# Shaping a nanobody against TonB

The target is the energy transducer TonB from Algoriphagus: MKRVLRTSFTFLLTLGMMIYGVNALAQESTVSATEAHTLEQMPEPPGGMKDWMFSHLAKNLRYPETARDKGIEGTVIVKFIVEKDGSISEAQILRGIGGGCDEEAIRVLQLSPKWKAGVKDGATVRTEMRLPIRFKLG

The starting binder is a nanobody: EVQLVESGGGLVQAGGSLRLFCAASGFSLKIYSIAWLRQAPGKRREWVALITTNGRTKYADSVKDRFTISRDNAKNTVSLQMNSLKPEDTAIYFCARGEPEDYSLWGQGTQVTVSS

Folding the sequences together gives this model.
Amino acid sequence: MKRVLRTSFTFLLTLGMMIYGVNALAQESTVSATEAHTLEQMPEPPGGMKDWMFSHLAKNLRYPETARDKGIEGTVIVKFIVEKDGSISEAQILRGIGGGCDEEAIRVLQLSPKWKAGVKDGATVRTEMRLPIRFKLG
Amino acid sequence: EVQLVESGGGLVQAGGSLRLFCAASGFSLKIYSIAWLRQAPGKRREWVALITTNGRTKYADSVKDRFTISRDNAKNTVSLQMNSLKPEDTAIYFCARGEPEDYSLWGQGTQVTVSS
């Protein structure tokens, strides 16, 4: 660009472009659930997955009135992202059962405290997770 | 009854614009990602755009900066604004519930034809 400012301006522009480019690429990269074997560490909720499934769900999961009245039971499969900071994002239903259960599964997941993020190549990564949530009467 | 219905397709001249709509009934769009795909005659169906539950968007390189996907959870719709249309954009456009490789519901499709 301008030769008079080459040393200072070029250096700042190069750093700015590198930082911008790296940030854009990092924001779009996500390890899929089927690629979990490439992770050095899987995302985990506080206390581990077993405790989360038995304690967090038992404490917070509510059976929707419509589903109870109609006898709707089954497993809802939720897909979501564990972000690099451990927050839950982009939760959506892969397989639903209706009756309000699908919305309830999302609500309970979003109540979770932050998870430990996944690790690949020594760095935290956005990781896709799939989680079954069972609705059973009785 | 759970369904997606596309609308807004038609004939438009090259350089023109068109807005497609995807209306959901029997379920709430707000807990799903929604994609647009298209299939030109004699070609494989290809992904065009995606909007997640949090409103993040992604686009195929061929439509980036010309197409805009948006959602209106209050109206239970997703739309695709298509600007600067080219003849190669001619296709049947489908909305689908889910994400690439994980679609759980499809619309019937709407025809978009771009004349030169």

The site centres on target residues E90, A91, Q92 and I93, where a loop runs into a strand. Nearby, a target helix presents D102, E103 and I106, and target strands carry the basic K79 and R130. The binder approaches with its three variable loops, CDR1, CDR2 and CDR3. Numbering is sequential along each chain and follows no antibody scheme.

All structures and outcomes here are computed predictions, untested by experiment. Each candidate is built from and compared with the template, the best design so far.

## 1. N to K at position 54

Binder N54, in CDR2, rests against target E90. With lysine here, predicted binding deteriorates, and the template stays. No reliable pose emerges. Lysine's charge should suit E90, so its length may be the difficulty.

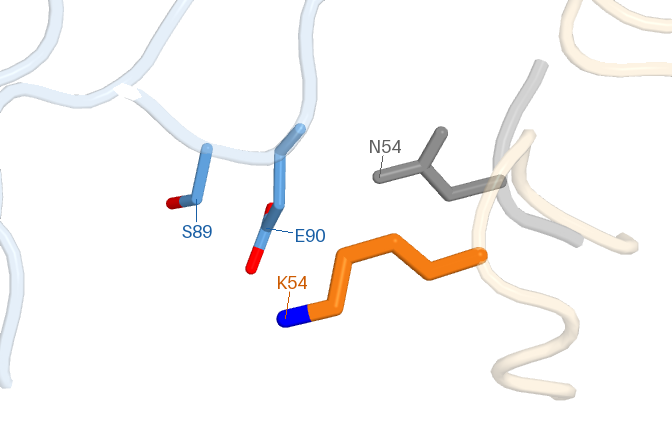
N to K at position 54 near target S89 and E90, with the old side chain gray, the new one orange and target residues blue. In every panel, a dashed line is a polar contact in that particular model; the text goes by what most predictions agree on, which may be fewer bonds.

## 2. I to F at position 31

Binder I31, in CDR1, forms a backbone-to-backbone hydrogen bond with target I93 and nestles among target I93, D102, E103 and I106. Introducing phenylalanine decreases predicted affinity. The binder's placement becomes uncertain, perhaps because the rigid ring overfills the space.

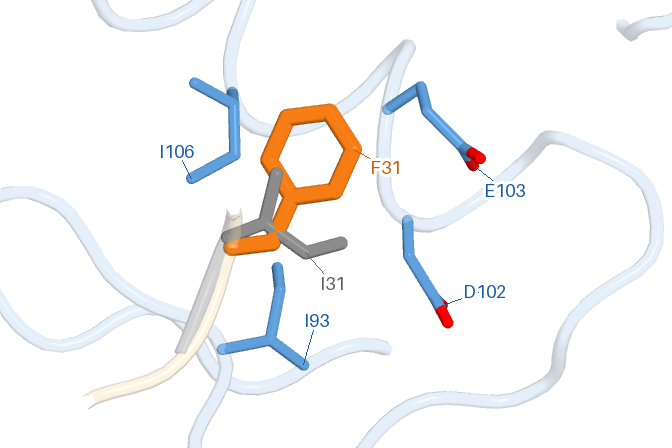
I to F at position 31, among target I93, D102, E103 and I106.

## 3. S to H at position 33

Binder S33, in CDR1, hydrogen bonds to target Q92 through both backbone and side chain. The predicted outcome is a gain of affinity, and this candidate becomes the template.

Histidine keeps the backbone bond and lies against target E90 and Q92. Binder T53 now also contacts target A91, and binder N54 bonds to the backbone of target E90. This broader fit probably outweighs the lost serine bond.

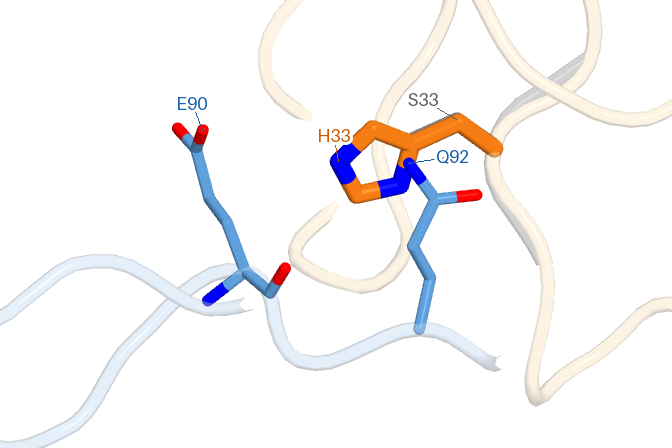
S to H at position 33, with target E90 and Q92.

## 4. T to D at position 52

Binder T52, in CDR2, sits against target E90. With aspartate, modelled engagement falls far below the template's. No dependable pose is found, and repulsion between neighbouring carboxylates is a likely cause.

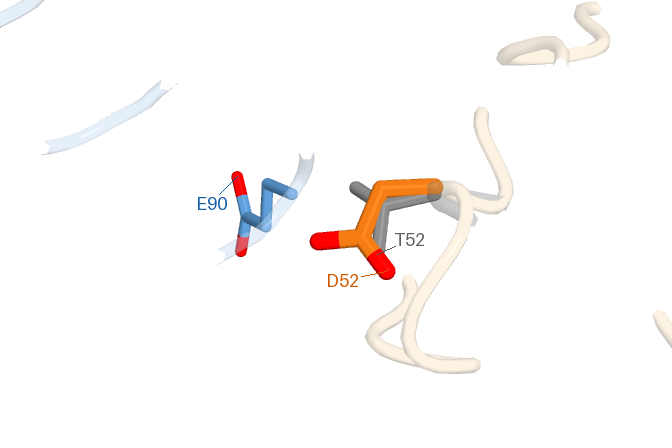
T to D at position 52, overlaid on the template's pose beside target E90.

## 5. S to T at position 28

Binder S28, in CDR1, only grazes target E103. The threonine candidate is predicted to stick about as well as the template, which is retained. Threonine makes fuller contact with E103, apparently to little benefit.

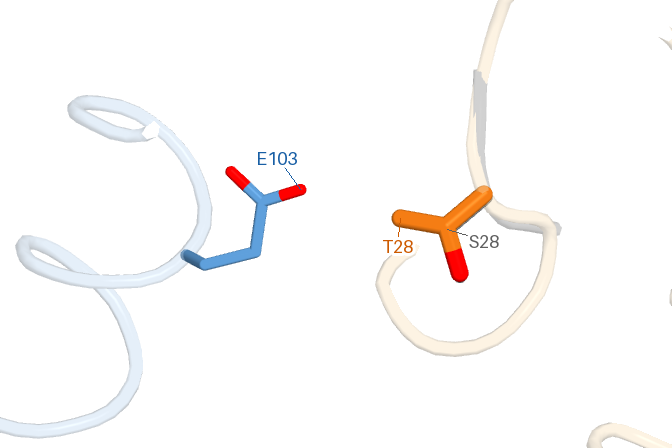
S to T at position 28, beside target E103.

## 6. Y to M at position 32, H to N at position 33, T to L at position 53

Binder Y32 leans on target I93, and binder H33 on target E90 and Q92. Binder T53 touches target A91 and Q92 and hydrogen bonds to the A91 backbone. For this candidate, predicted binding deteriorates sharply.

No convincing complex forms. Leucine lacks threonine's hydroxyl and both rings are gone, but the effects of these losses cannot be separated.

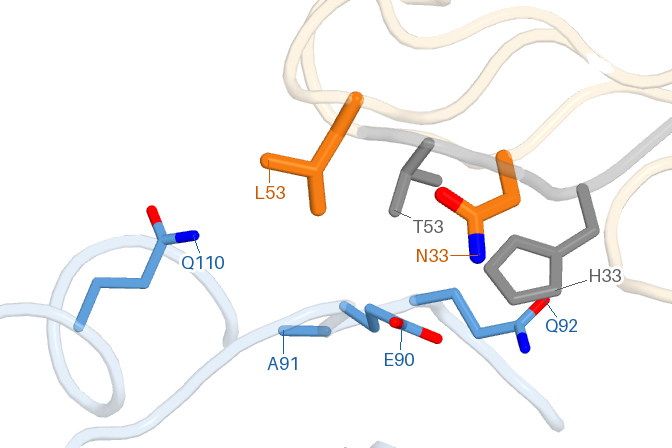
T to L at position 53 and H to N at position 33, with target E90, A91, Q92 and Q110.

## 7. R to K at position 56, G to S at position 98, D to N at position 102

Binder R56, in CDR2, forms a salt bridge with target E90 while lying near the like-charged target R126. In CDR3, binder G98 skims target Q92, and binder D102 pairs with target K79 and R130. Together the substitutions greatly decrease predicted affinity.

The pose is unresolved. Weaker charge pairing or a less flexible loop could contribute.

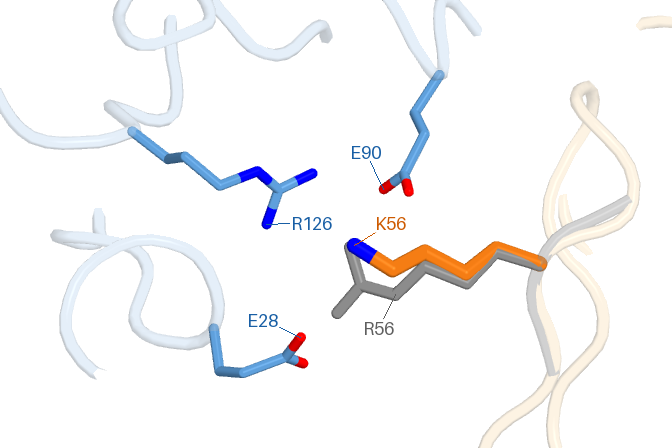
R to K at position 56, overlaid on the template's pose with target E28, E90 and R126.

## 8. N to G at position 54

Binder N54 touches target E90 and hydrogen bonds to its backbone. The prediction for glycine is a gain of affinity, making this the new template.

Glycine bonds to target E90 through its own backbone, and binder T52 gains a hydrogen bond to the same residue, although binder D102 loses its salt bridge to target K79. Given the lysine result, this loop probably benefits from glycine's small size or backbone freedom.

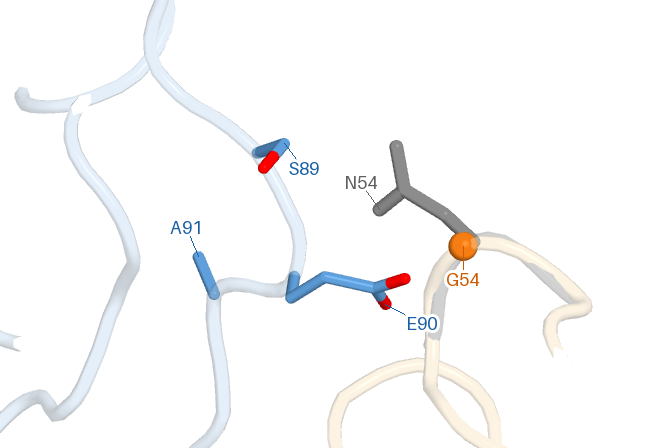
N to G at position 54, with target S89, E90 and A91.

## 9. Y to F at position 32, H to M at position 33, T to I at position 53

Binder Y32, H33 and T53 together cover target E90 through I93. With these substitutions, modelled engagement is greatly reduced. No trustworthy pose remains. Each substitution removes a polar group, which may matter on this largely polar stretch, though none is tested alone.

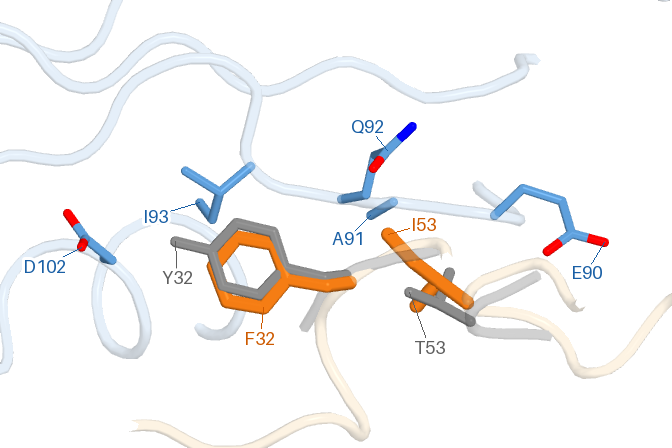
T to I at position 53 and Y to F at position 32, overlaid on the template's pose with target E90 through I93 and D102.

## 10. T to I at position 52

Binder T52 now both touches and hydrogen bonds to target E90. The isoleucine candidate is predicted to stick far worse than the template.

Isoleucine still touches E90, but the hydrogen bonds from binder positions 52 and 54 both disappear. A restored salt bridge from binder D102 to target K79 does not compensate. With aspartate also disfavored, the position seems to need a small, neutral hydrogen bond donor.

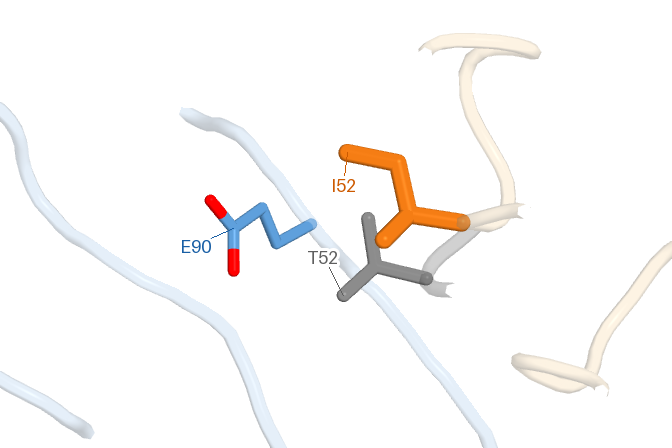
T to I at position 52, beside target E90.

## 11. S to T at position 28

In the template that now carries G54, binder S28 still only brushes target E103. With threonine, predicted binding is essentially unchanged, so serine stays. The closer contact with E103 again seems to add little.

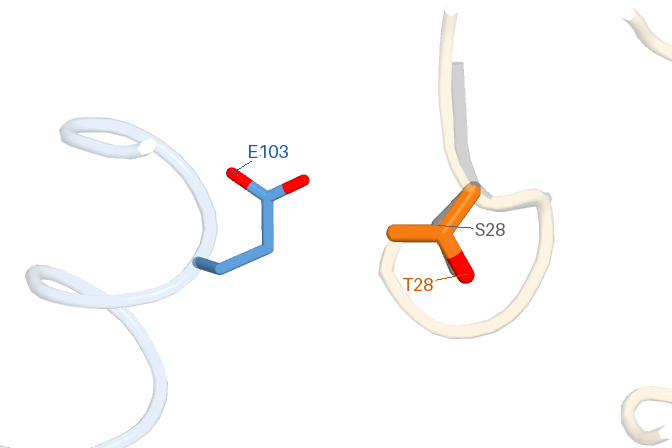
S to T at position 28, next to target E103.

## 12. K to S at position 30

Binder K30, in CDR1, has no lasting contact with the target. Introducing serine leaves predicted affinity about the same, and the template is kept. Serine also makes no stable contact, which probably explains the indifference.

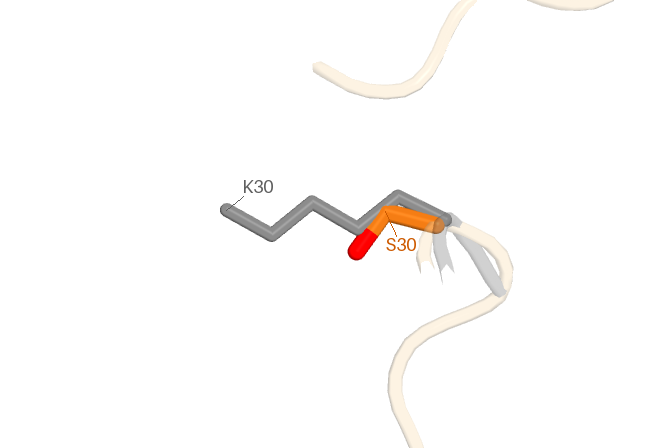
K to S at position 30, with no target residue close enough to draw.

## 13. E to W at position 99

Binder E99, in CDR3, forms a salt bridge with target K79 and a hydrogen bond with target Q92. The predicted outcome is a large loss of affinity. The binder cannot be placed reliably, plausibly because tryptophan removes the charge and adds considerable bulk.

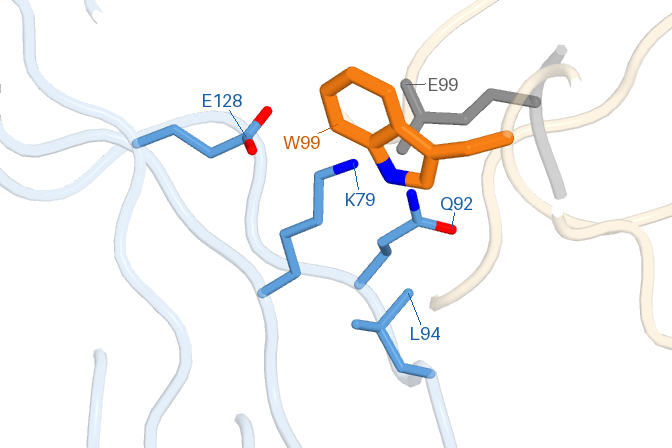
E to W at position 99, overlaid on the template's pose with target K79, Q92, L94 and E128.

## 14. S to T at position 28, I to M at position 34, E to D at position 99

Binder S28 grazes target E103, binder I34 in CDR1 makes no stable target contact, and binder E99 holds target K79 and Q92. Modelled engagement improves, and all three substitutions enter the template.

Binder T28 now touches and hydrogen bonds to target E103, binder M34 stays off the interface, and binder D99 keeps both of glutamate's interactions. Binder E101 gains salt bridges to target K79 and R130, despite approaching the acidic target E128, while binder R56 loses its bridge to target E90. The shorter acid may draw CDR3 closer, but no single substitution can take the credit.

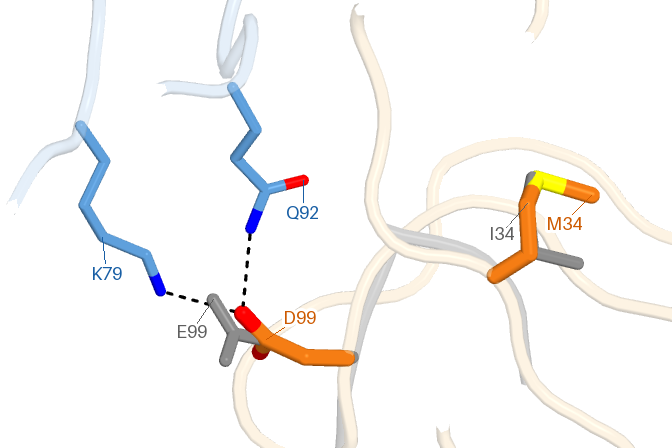
E to D at position 99 and I to M at position 34, with target K79 and Q92.

## 15. Y to N at position 32, G to S at position 55, D to N at position 99

Binder Y32 rests on target I93, binder G55 in CDR2 skims target E90, and binder D99 engages target K79 and Q92. This candidate is expected to stick far worse than the template. Its pose is uncertain. Losing the ring or the charge could be responsible, as could stiffening CDR2.

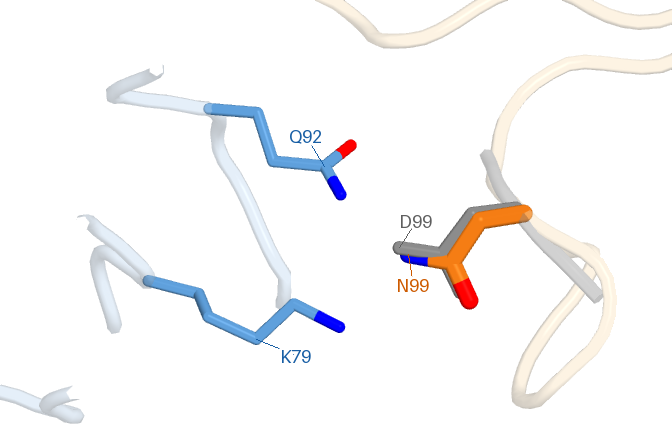
D to N at position 99, overlaid on the template's pose with target K79 and Q92.

## 16. D to I at position 102

In the current template, binder D102 no longer holds a steady target contact. With isoleucine, predicted binding stays about level, and the template stands. The pose shifts: isoleucine meets target L94, while binder T28 loses its hydrogen bond to target E103. The two changes may offset each other.

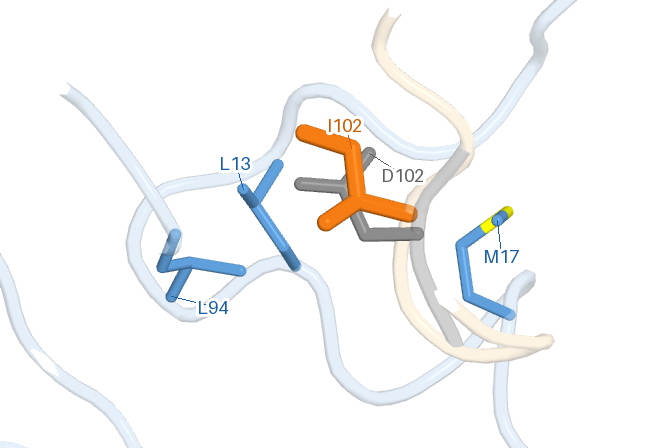
D to I at position 102, with the template overlaid on the new pose near target L13, M17 and L94.

## 17. T to N at position 28, G to L at position 54, D to N at position 99

Binder T28 bonds to target E103, binder G54 to target E90, and binder D99 to target K79 and Q92. Introducing these substitutions greatly decreases predicted affinity. No settled pose results. Bulk at position 54 and lost charge at position 99 both fit earlier losses, though neither is isolated here.

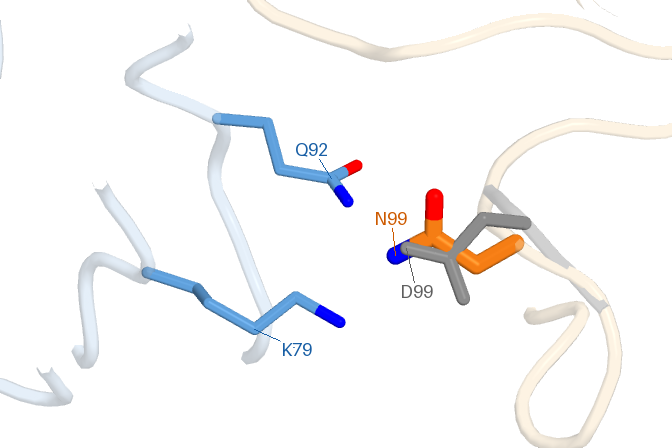
D to N at position 99, laid onto the template's pose beside target K79 and Q92.

## 18. D to Y at position 99

Binder D99 pairs with target K79 and hydrogen bonds to target Q92. The prediction for tyrosine is a large loss of affinity. As with tryptophan, no credible pose appears, suggesting that a large neutral ring cannot replace the acid.

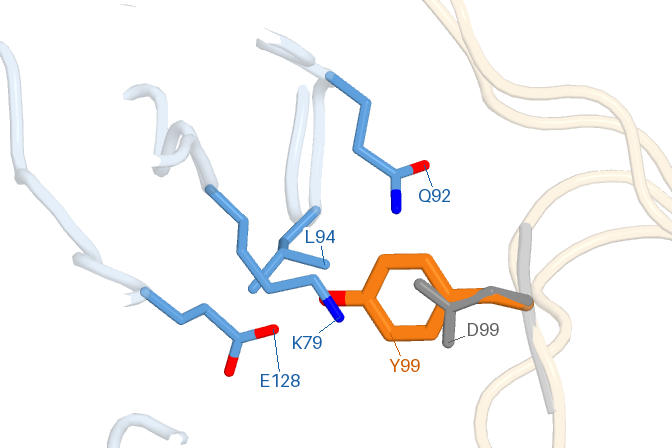
D to Y at position 99, overlaid on the template's pose with target K79, Q92, L94 and E128.

## What this target wants

The best design is candidate 14, predicted to bind far better than the start and modelled with a confident interface. It carries T28, H33, M34, G54 and D99.

Its sequence is: EVQLVESGGGLVQAGGSLRLFCAASGFTLKIYHMAWLRQAPGKRREWVALITTGGRTKYADSVKDRFTISRDNAKNTVSLQMNSLKPEDTAIYFCARGDPEDYSLWGQGTQVTVSS

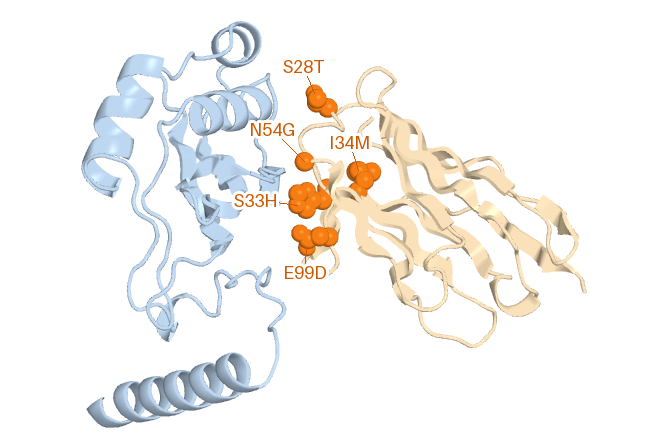
The final complex, with the target pale blue, the binder pale orange and side chains that differ from the start as orange spheres.

The predictions favor a close fit along target E90 to I93. In the binder's CDR1, this means branched, aliphatic I31 against the target strand and helix, and the H33 ring across target E90 and Q92. In CDR2, it means a neutral hydroxyl at position 52 and glycine at position 54, both bonding to target E90. Binder Y32 and T53 seem worth keeping, although they are changed only in combinations.

In CDR3, the predictions favor an acid at binder position 99 facing target K79 and Q92, with binder E101 reaching target K79 and R130 in the best design. Binder positions 28 and 30 tolerate the single substitutions tried, as does position 102 once its salt bridges are gone.

The predictions argue against a bulky ring at binder position 31 or 99, an acidic or purely hydrophobic side chain at position 52, and a long side chain at position 54.